DicC is a DNA-binding transcriptional regulator from Enterobacterales. The site considered here spans helices and neighboring loops, where exposed leucine and proline side chains lie among charged ones, and the binder was an antibody Fv of 230 residues. All structures and outcomes below were computed rather than measured, so every effect on binding is a prediction.

Target sequence: MHKTDVLEFFKGTSKTAIALGVSHSAVCQWGHIIPEKQALKAEKITEGKLKYDPSDYQKPTAPAA

Starting design: VH: QVQLVQSGAEVKKPGASVKVSCKASGYPITEHFVHWVRQAPGQGLEWMGWISALLDLTNYAQKVQGRVTMTADTSTSTAYMDLRSLRSDDTAVYYCARLHPLLGDAVWGQGTTVTVSS VL: DIVMTQTPLSLSVTPGQPASISCKSSQSLRYKNRKDRLYWYLQKPGQPPQLLIYEASNRYSGVPDRFSGSGSGTDFTLKISRVEAEDVGIYYCMQQLSISSTFGQGTKVEIK

Computed backbone of the complex, before any changes:
Amino acid sequence: MHKTDVLEFFKGTSKTAIALGVSHSAVCQWGHIIPEKQALKAEKITEGKLKYDPSDYQKPTAPAA
Amino acid sequence: QVQLVQSGAEVKKPGASVKVSCKASGYPITEHFVHWVRQAPGQGLEWMGWISALLDLTNYAQKVQGRVTMTADTSTSTAYMDLRSLRSDDTAVYYCARLHPLLGDAVWGQGTTVTVSS
Amino acid sequence: DIVMTQTPLSLSVTPGQPASISCKSSQSLRYKNRKDRLYWYLQKPGQPPQLLIYEASNRYSGVPDRFSGSGSGTDFTLKISRVEAEDVGIYYCMQQLSISSTFGQGTKVEIK
């Protein structure tokens, strides 16, 4: 889940932090792809308008069978 | 060898609870979501939810929301499904499963029969 | 919730003849031009389900090539080119587009 899509949906850093129950500082520190736990929570609270994509969290030598 | 091994059959009365175990062998339980799926006698498959032990996160199907709790013990590589306030229509075979959306990874437990009767 | 509808619900086939099962979803199972999140399972009598097809068209390891999946978006098909006795059971489509999963009702396949 791209940080830019999340920030656009919730209309900014502060509103994203409130919606996901995290600090403003945590949202600021996120990279290009938001943490996997937050992506799963974001899909849940947005009722699928933001979608979790497991390919965003796939490790290069993926132990994901 | 990757396996999911479930606890034995259970007979319960209405209003009781049941806790089914699912032991993962051949991989750490933290590496995959554990799904729970049930099948009433003569009926189709019904997805109940999943747990991620790694992310400490659960997601439950609407039909069982409020009556189910999914947990995991990483030290024993075991997932649990606790279903409360049992009704006769909860009589089913309960499966745990490892279902990976991208890799076509599907490992199923052998199933646990739960019978709810007065 | 994404509703999965299978047709037919029951199918009786002469050995060696083809079989075709339809699965329709209430929403598109494609996300961001990625492969469709649609899966086919077979449940043989007395057994847990086993995966046949993942992402609409990919055969799972060890699945015979007489099984093929096709379709996209909302309409999907499983085909068995020549039905064998070991293919008897109930076939389910499943979606995994969102964080929740949904099965179709199942299609019982029997040999005449």
């Amino acid at each position: 889940m791209h940080k830019t899509d999340v920030l656009e949906f919730f209309k900014g850093t502060s509103k994203t932090a409130i919606a996901l129950g995290v600090s403003h500082s945590a949202v600021c520190q996120w990279g290009h792809i938001i943490p996997e736990k937050q992506a799963l929570k974001a899909e849940k609270i947005t009722e699928g308008k933001l979608k979790y994509d497991p390919s965003d969290y796939q490790k290069p030598t993926a132990p994901a069978a | 060898q990757v396996q999911l091994v479930q606890s034995g059959a259970e007979v319960k009365k209405p209003g009781a609870s049941v806790k089914v175990s699912c032991k993962a062998s051949g991989y750490p339980i933290t590496e995959h979501f554990v799904h729970w799926v049930r099948q009433a006698p003569g009926q189709g498959l019904e997805w109940m939810g999943w747990i991620s032990a790694l992310l400490d996160l659960t997601n439950y199907a609407q039909k069982v929301q409020g009556r189910v709790t999914m947990t995991a013990d990483t030290s024993t590589s075991t997932a649990y499904m606790d279903l409360r306030s049992l009704r006769s229509d909860d009589t089913a075979v309960y499966y745990c499963a490892r279902l990976h959306p991208l890799l076509g990874d599907a490992v199923w437990g052998q199933g646990t029969t739960v019978t709810v009767s007065s | 919730d994404i509703v999965m509808t299978q047709t037919p619900l029951s199918l009786s086939v002469t050995p060696g003849q083809p079989a075709s099962i339809s699965c329709k979803s209430s929403q598109s199972l494609r996300y961001k031009n990625r492969k469709d999140r649609l899966y086919w399972y077979l449940q043989k009598p007395g057994q847990p389900p086993q995966l046949l097809i993942y992402e609409a068209s990919n055969r799972y390891s060890g699945v015979p090539d007489r099984f093929s999946g096709s379709g996209s978006g909302t309409d999907f098909t499983l085909k068995i080119s020549r039905v064998e006795a070991e293919d008897v059971g109930i076939y389910y489509c499943m979606q995994q587009l969102s964080i929740s999963s949904t099965f179709g009702q199942g299609t019982k396949v029997e040999i005449k």

Residues are numbered sequentially along each chain, not by an antibody scheme, and binder residues carry the label VH or VL. In the starting model, VH covered target Glu36, Lys37, Leu40 and Lys41 with CDR-H1 and CDR-H2, and target Pro54 and Ser55 with CDR-H3. VL met target Lys51 and Asp53 through CDR-L1, and target Glu43 and Lys44 through CDR-L3. Each step mutated the running best, initially the starting design, and was judged against it.

Step 1 introduced VH Leu102Asn in CDR-H3, where the leucine rested against target Pro54 and Ser55. The variant was predicted to be a poorer binder than the running best. It could not be placed reliably on the target, so its contacts were unknown. A proline ring offers a nonpolar surface, which a small polar amide probably covered less well than leucine did.

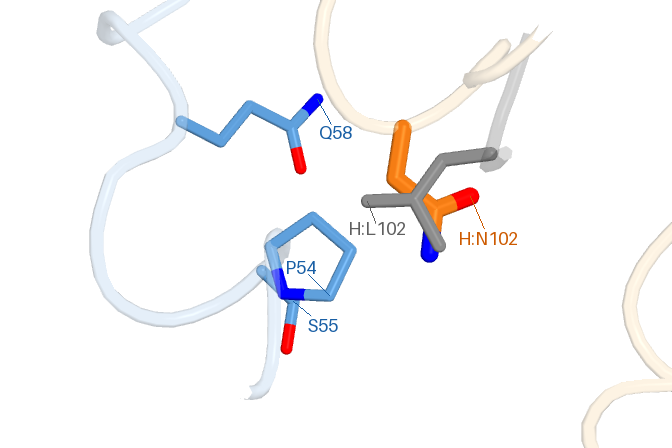
VH Leu102Asn is shown near target Pro54, Ser55 and Gln58, with the old side chain in gray, the new one in orange and target residues in blue. The close-ups each come from a single predicted structure, whose polar contacts are dashed; some don't hold up in repeat predictions, and the text doesn't count them.

Step 2 tested VH Phe33Thr in CDR-H1, replacing a ring that lay against target Leu40. Predicted binding was greatly weakened relative to the running best, and no dependable bound arrangement emerged. Threonine is shorter and more polar than phenylalanine, and it plausibly left the target leucine without enough hydrophobic cover.

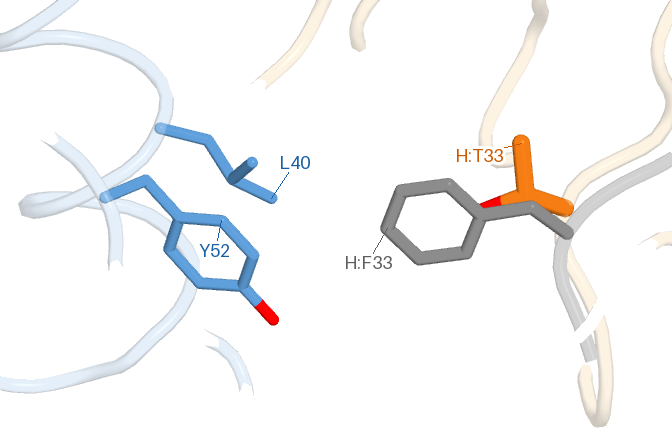
VH Phe33Thr is shown with target Leu40 and Tyr52.

Step 3 combined VH Leu55Glu + VH Leu102Tyr. The first leucine, in CDR-H2, contacted target Glu36 and Lys37 and made a backbone hydrogen bond to the latter; the second touched target Pro54 and Ser55. The computed outcome for engagement of the target was a loss, with the binding geometry left uncertain. The new carboxylate may have been repelled by target Glu36, or the tyrosine may have been too bulky, but the two effects could not be separated.

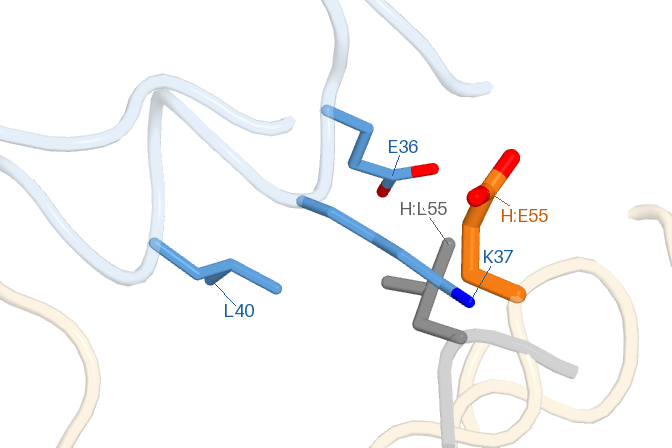
VH Leu55Glu is shown with target Glu36, Lys37 and Leu40.

Step 4 made VH Phe33Tyr + VH Leu55Val, changing the ring on target Leu40 and the leucine on target Glu36 and Lys37. Engineered into the running best, the pair was predicted to loosen binding severely. No trustworthy placement was found. Both mutations look conservative, yet an added hydroxyl is costly to bury without a partner, and valine has less reach than leucine. Either or both could have been responsible.

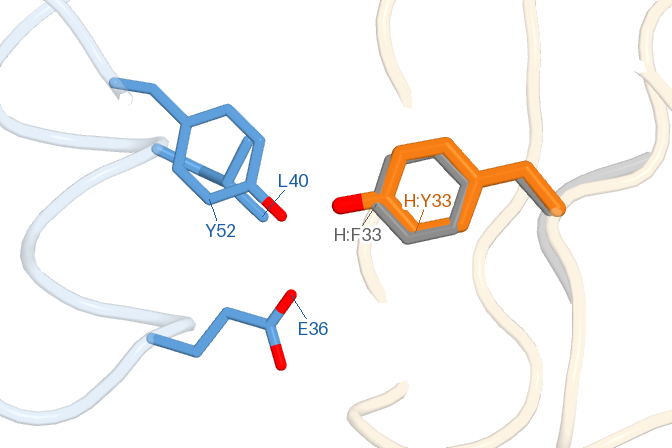
VH Phe33Tyr, with the variant laid onto the earlier design's pose, is shown beside target Glu36, Leu40 and Tyr52.

Step 5 brought VH Trp50Met + VH Asn59Gln into CDR-H2. The tryptophan pressed against target Leu40, whereas the asparagine only grazed target Lys44. When these mutations were introduced, modeled binding declined sharply, and the Fv had no well-defined position on the target. Loss of the broad indole ring seemed the likelier cause, although this step alone could not establish that.

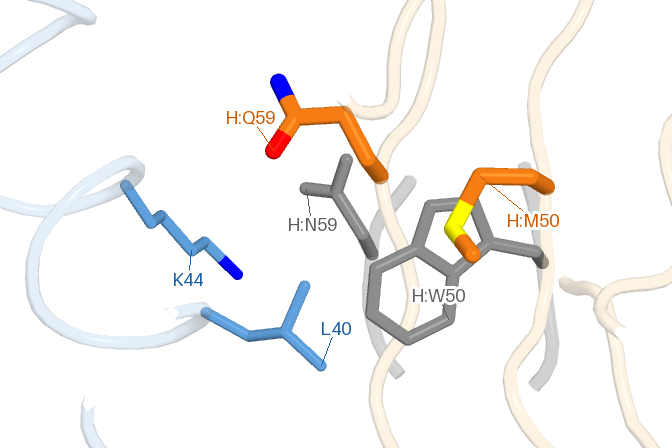
VH Trp50Met + VH Asn59Gln is shown with target Leu40 and Lys44.

Step 6 altered CDR-L1 with VL Lys32Gln + VL Arg34Asn. The lysine formed a salt bridge with target Asp5. The arginine lay against target Asp53, paired with its charge and hydrogen-bonded to target Ser55. As a result of the two mutations, predicted affinity roughly held, and the running best stayed as it was.

In a shifted pose, the glutamine merely brushed target Asp53 and Asp56, the asparagine had no lasting contact, and VH Leu102 gained packing against target Gln58. The lost salt bridges may have been worth little, as is common for pairs exposed to water, or the new packing may have offset them.

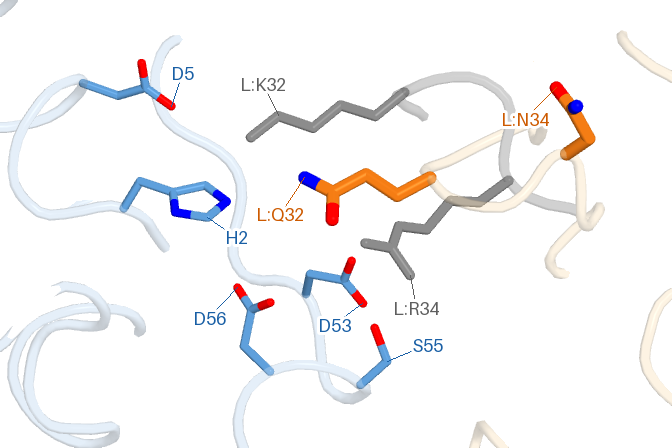
VL Lys32Gln + VL Arg34Asn is shown with target His2, Asp5, Asp53, Ser55 and Asp56.

Step 7 tested VH Thr58Asn in CDR-H2, at a residue with a backbone hydrogen bond to target Lys44. The variant was predicted to bind about on par with the running best and was not kept. The hydrogen bond survived a shift in pose, and VH Leu102 again reached target Gln58. A contact made through the backbone presumably depended little on which of these side chains was present.

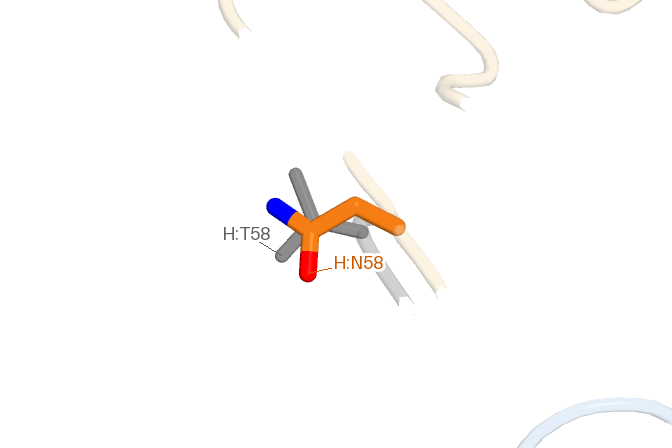
VH Thr58Asn is shown with no target residue close enough to be drawn.

Step 8 introduced VH Trp50Val alone, replacing the indole that covered target Leu40. Computed binding was much weaker than that of the running best, and no reliable complex was obtained. This time the loss belonged to a single position. Together with step 5, it suggested that hydrophobic character was not sufficient here and that the size or flat shape of the ring mattered.

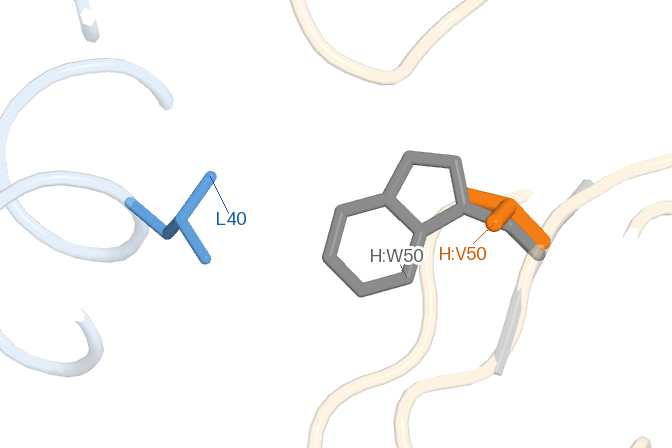
VH Trp50Val is shown with target Leu40.

Step 9 made VH Leu103Phe in CDR-H3, where the leucine had no persistent contact with the target. The predicted outcome for binding was a loss. The phenylalanine had no such contact either, so the contacts did not explain the result. An indirect effect on the shape of the loop was one possibility.

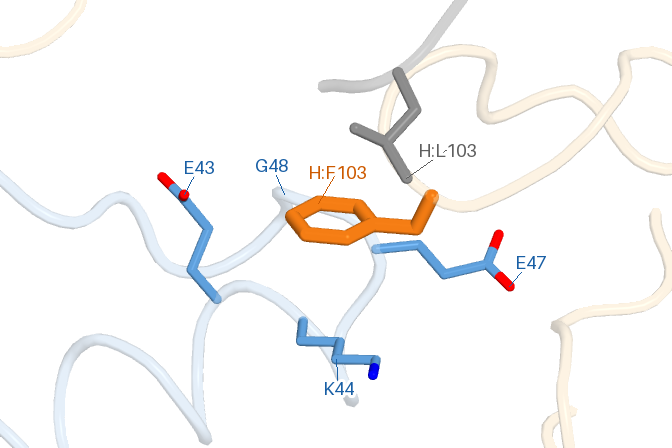
VH Leu103Phe, with the old binder laid onto the new pose, is shown with target Glu43, Lys44, Glu47 and Gly48.

Step 10 placed VL Leu97Asn in CDR-L3, where the leucine made only glancing contact with target Lys51. Engineered into the running best, the mutation approximately preserved modeled binding and was not carried forward. The asparagine made a backbone hydrogen bond to target Lys51. Polar groups give up water to form such bonds, which may be why this one brought no clear benefit.

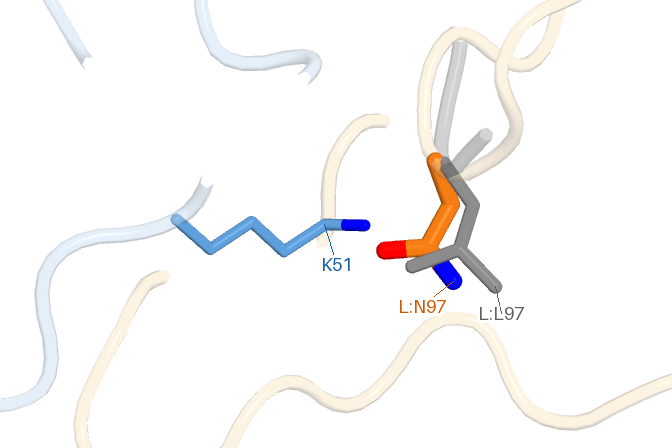
VL Leu97Asn, with the old binder laid onto the new pose, is shown beside target Lys51.

Step 11 tested VL Ile99Leu, also in CDR-L3, at a side chain seated against target Glu43 and Lys44. When it was introduced, predicted binding declined, leaving the starting design as the running best. The leucine still touched target Glu43 but met target Tyr52 in place of Lys44. Because the two side chains are isomers, the difference probably reflected shape, with isoleucine's branching better suited to this part of the helix.

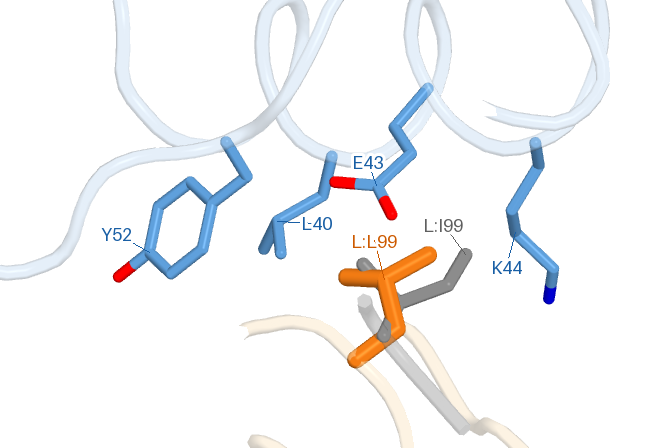
VL Ile99Leu is shown with target Leu40, Glu43, Lys44 and Tyr52.

Step 12 combined VH Leu54Arg + VL Tyr60Ala, in CDR-H2 and CDR-L2 respectively. Neither original residue touched the target consistently. As a result of the pair, predicted affinity increased, and this variant became the running best.

The arginine formed a salt bridge with target Glu36, while the alanine had no stable contact. The pose also shifted, bringing VH Leu102 against target Gln58, although that contact had appeared without a net gain in steps 6 and 7. The new charge pair was an appealing explanation, but neither mutation was tested alone, so neither could be given the credit.

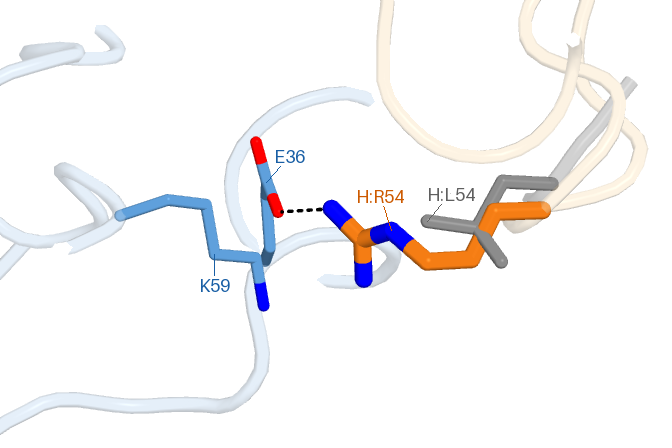
VH Leu54Arg is shown with target Glu36 and Lys59.

Step 13 introduced VH Leu57His in CDR-H2, where the leucine now lay across target Lys37 and Leu40. The variant was expected to be a poorer binder than the running best and was set aside. Of those two contacts, histidine retained only target Leu40.

The pose moved, breaking the backbone hydrogen bonds from VH Leu55 to target Lys37 and from VH Thr58 to target Lys44, and separating VH Leu102 from target Pro54. New packing arose between VH Phe33 and target Tyr52, VH His100 and target Ser55, and VL Lys32 and target Asp5, but apparently did not compensate. A polar ring probably fitted the hydrocarbon stem of target Lys37 less well than leucine did.

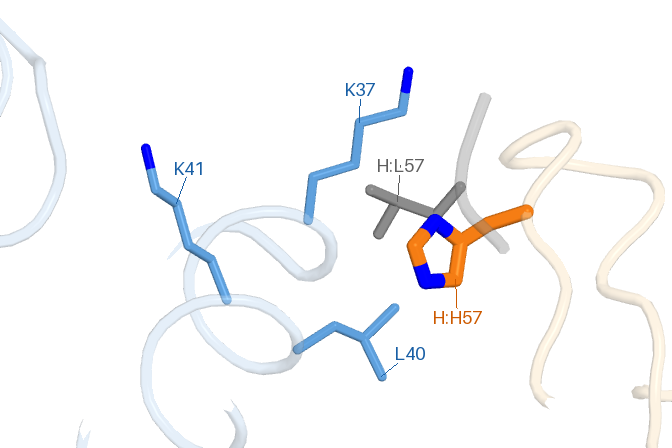
VH Leu57His is shown with target Lys37, Leu40 and Lys41.

Step 14 made VL Arg37Val + VL Ile99Lys. The arginine, in CDR-L1, formed a salt bridge with target Asp53, and the isoleucine now nestled among target Leu40, Glu43, Lys44 and Tyr52. Predicted binding was greatly weakened relative to the running best, and the pair was discarded. No reliable pose was available to inspect. The mutations removed a charge partner and put a positive charge into a closely packed spot near target Lys44, and either could have done the damage.

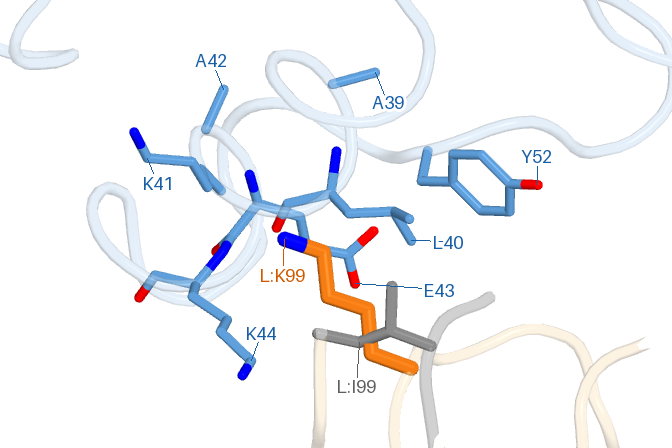
VL Ile99Lys, with the variant laid onto the earlier design's pose, is shown among target residues including Leu40, Glu43, Lys44 and Tyr52.

Step 15 tested VL Tyr31Phe in CDR-L1. The tyrosine rested on target Lys51 and Asp53 and hydrogen-bonded to the backbone of that lysine. The computed outcome for engagement of the target was an improvement, and the mutation joined the running best.

Phenylalanine lost the hydrogen bond but kept both packing contacts, and VH Phe33 regained its packing against target Leu40, which had lapsed in the preceding running best. The hydroxyl may have cost more to bury than its bond returned, or its removal may have let the ring settle more comfortably.

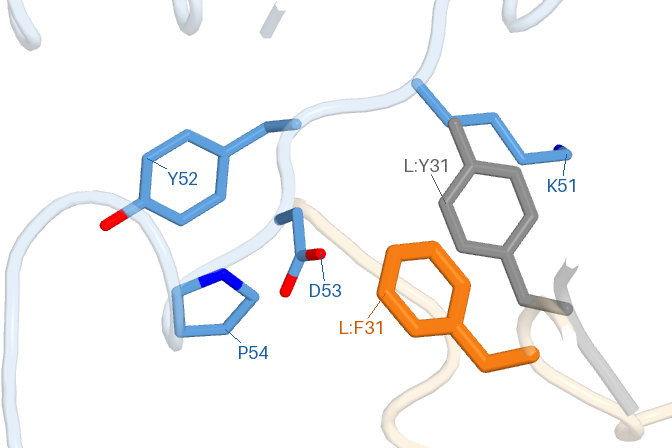
VL Tyr31Phe is shown with target Lys51, Tyr52, Asp53 and Pro54.

Step 16 introduced VL Leu97Tyr at the CDR-L3 leucine that only skimmed target Lys51. Engineered into the running best, the mutation was predicted to tighten binding, and it was kept. The tyrosine both made a backbone hydrogen bond to target Lys51 and packed against it, while VL Phe31 gained contact with target Tyr52.

Asparagine had made the same kind of bond in step 10 without a gain, so the advantage probably came from laying a ring against the lysine. The comparison was imperfect, however, because the running best had changed in between.

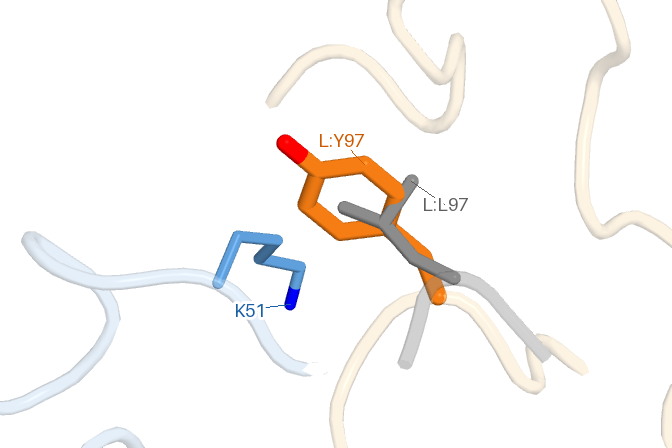
VL Leu97Tyr is shown with target Lys51.

The best design overall carried VH Leu54Arg + VL Tyr31Phe + VL Tyr60Ala + VL Leu97Tyr. It was predicted to bind far better than the starting design, and its interface was modeled with confidence.

Final design: VH: QVQLVQSGAEVKKPGASVKVSCKASGYPITEHFVHWVRQAPGQGLEWMGWISARLDLTNYAQKVQGRVTMTADTSTSTAYMDLRSLRSDDTAVYYCARLHPLLGDAVWGQGTTVTVSS VL: DIVMTQTPLSLSVTPGQPASISCKSSQSLRFKNRKDRLYWYLQKPGQPPQLLIYEASNRASGVPDRFSGSGSGTDFTLKISRVEAEDVGIYYCMQQYSISSTFGQGTKVEIK

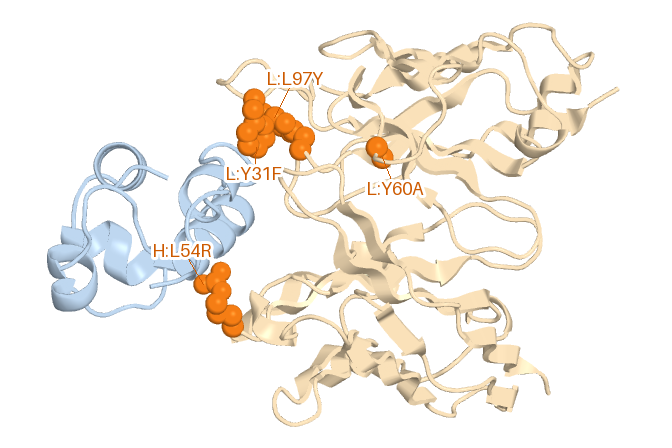
The whole final complex is shown with the target in pale blue, the binder in pale orange and the side chains that differ from the start as orange spheres.

For this face of DicC, the predictions favored hydrophobic cover around target Leu40, supplied by the rings of VH Phe33 and VH Trp50 and by VH Leu57, with VH Leu55 alongside on target Glu36 and Lys37. They also favored nonpolar packing on target Pro54, provided by VH Pro101 and VH Leu102, and the particular shape of VL Ile99 against target Glu43 and Lys44. At the loop bearing target Lys51, the preferred side chains were aromatic: phenylalanine at VL 31 and tyrosine at VL 97. The best model paired VH Arg54 with target Glu36 and VL Arg37 with target Asp53, although neither salt bridge was tested in isolation.

The predictions argued against shrinking the rings over target Leu40, putting polar side chains at VH 57 or VH 102, and exchanging the isoleucine at VL 99, even for leucine. Phenylalanine at VH 103 was also disfavored, despite its lack of steady contact. On the whole, they favored well-fitted packing more consistently than additional hydrogen bonds.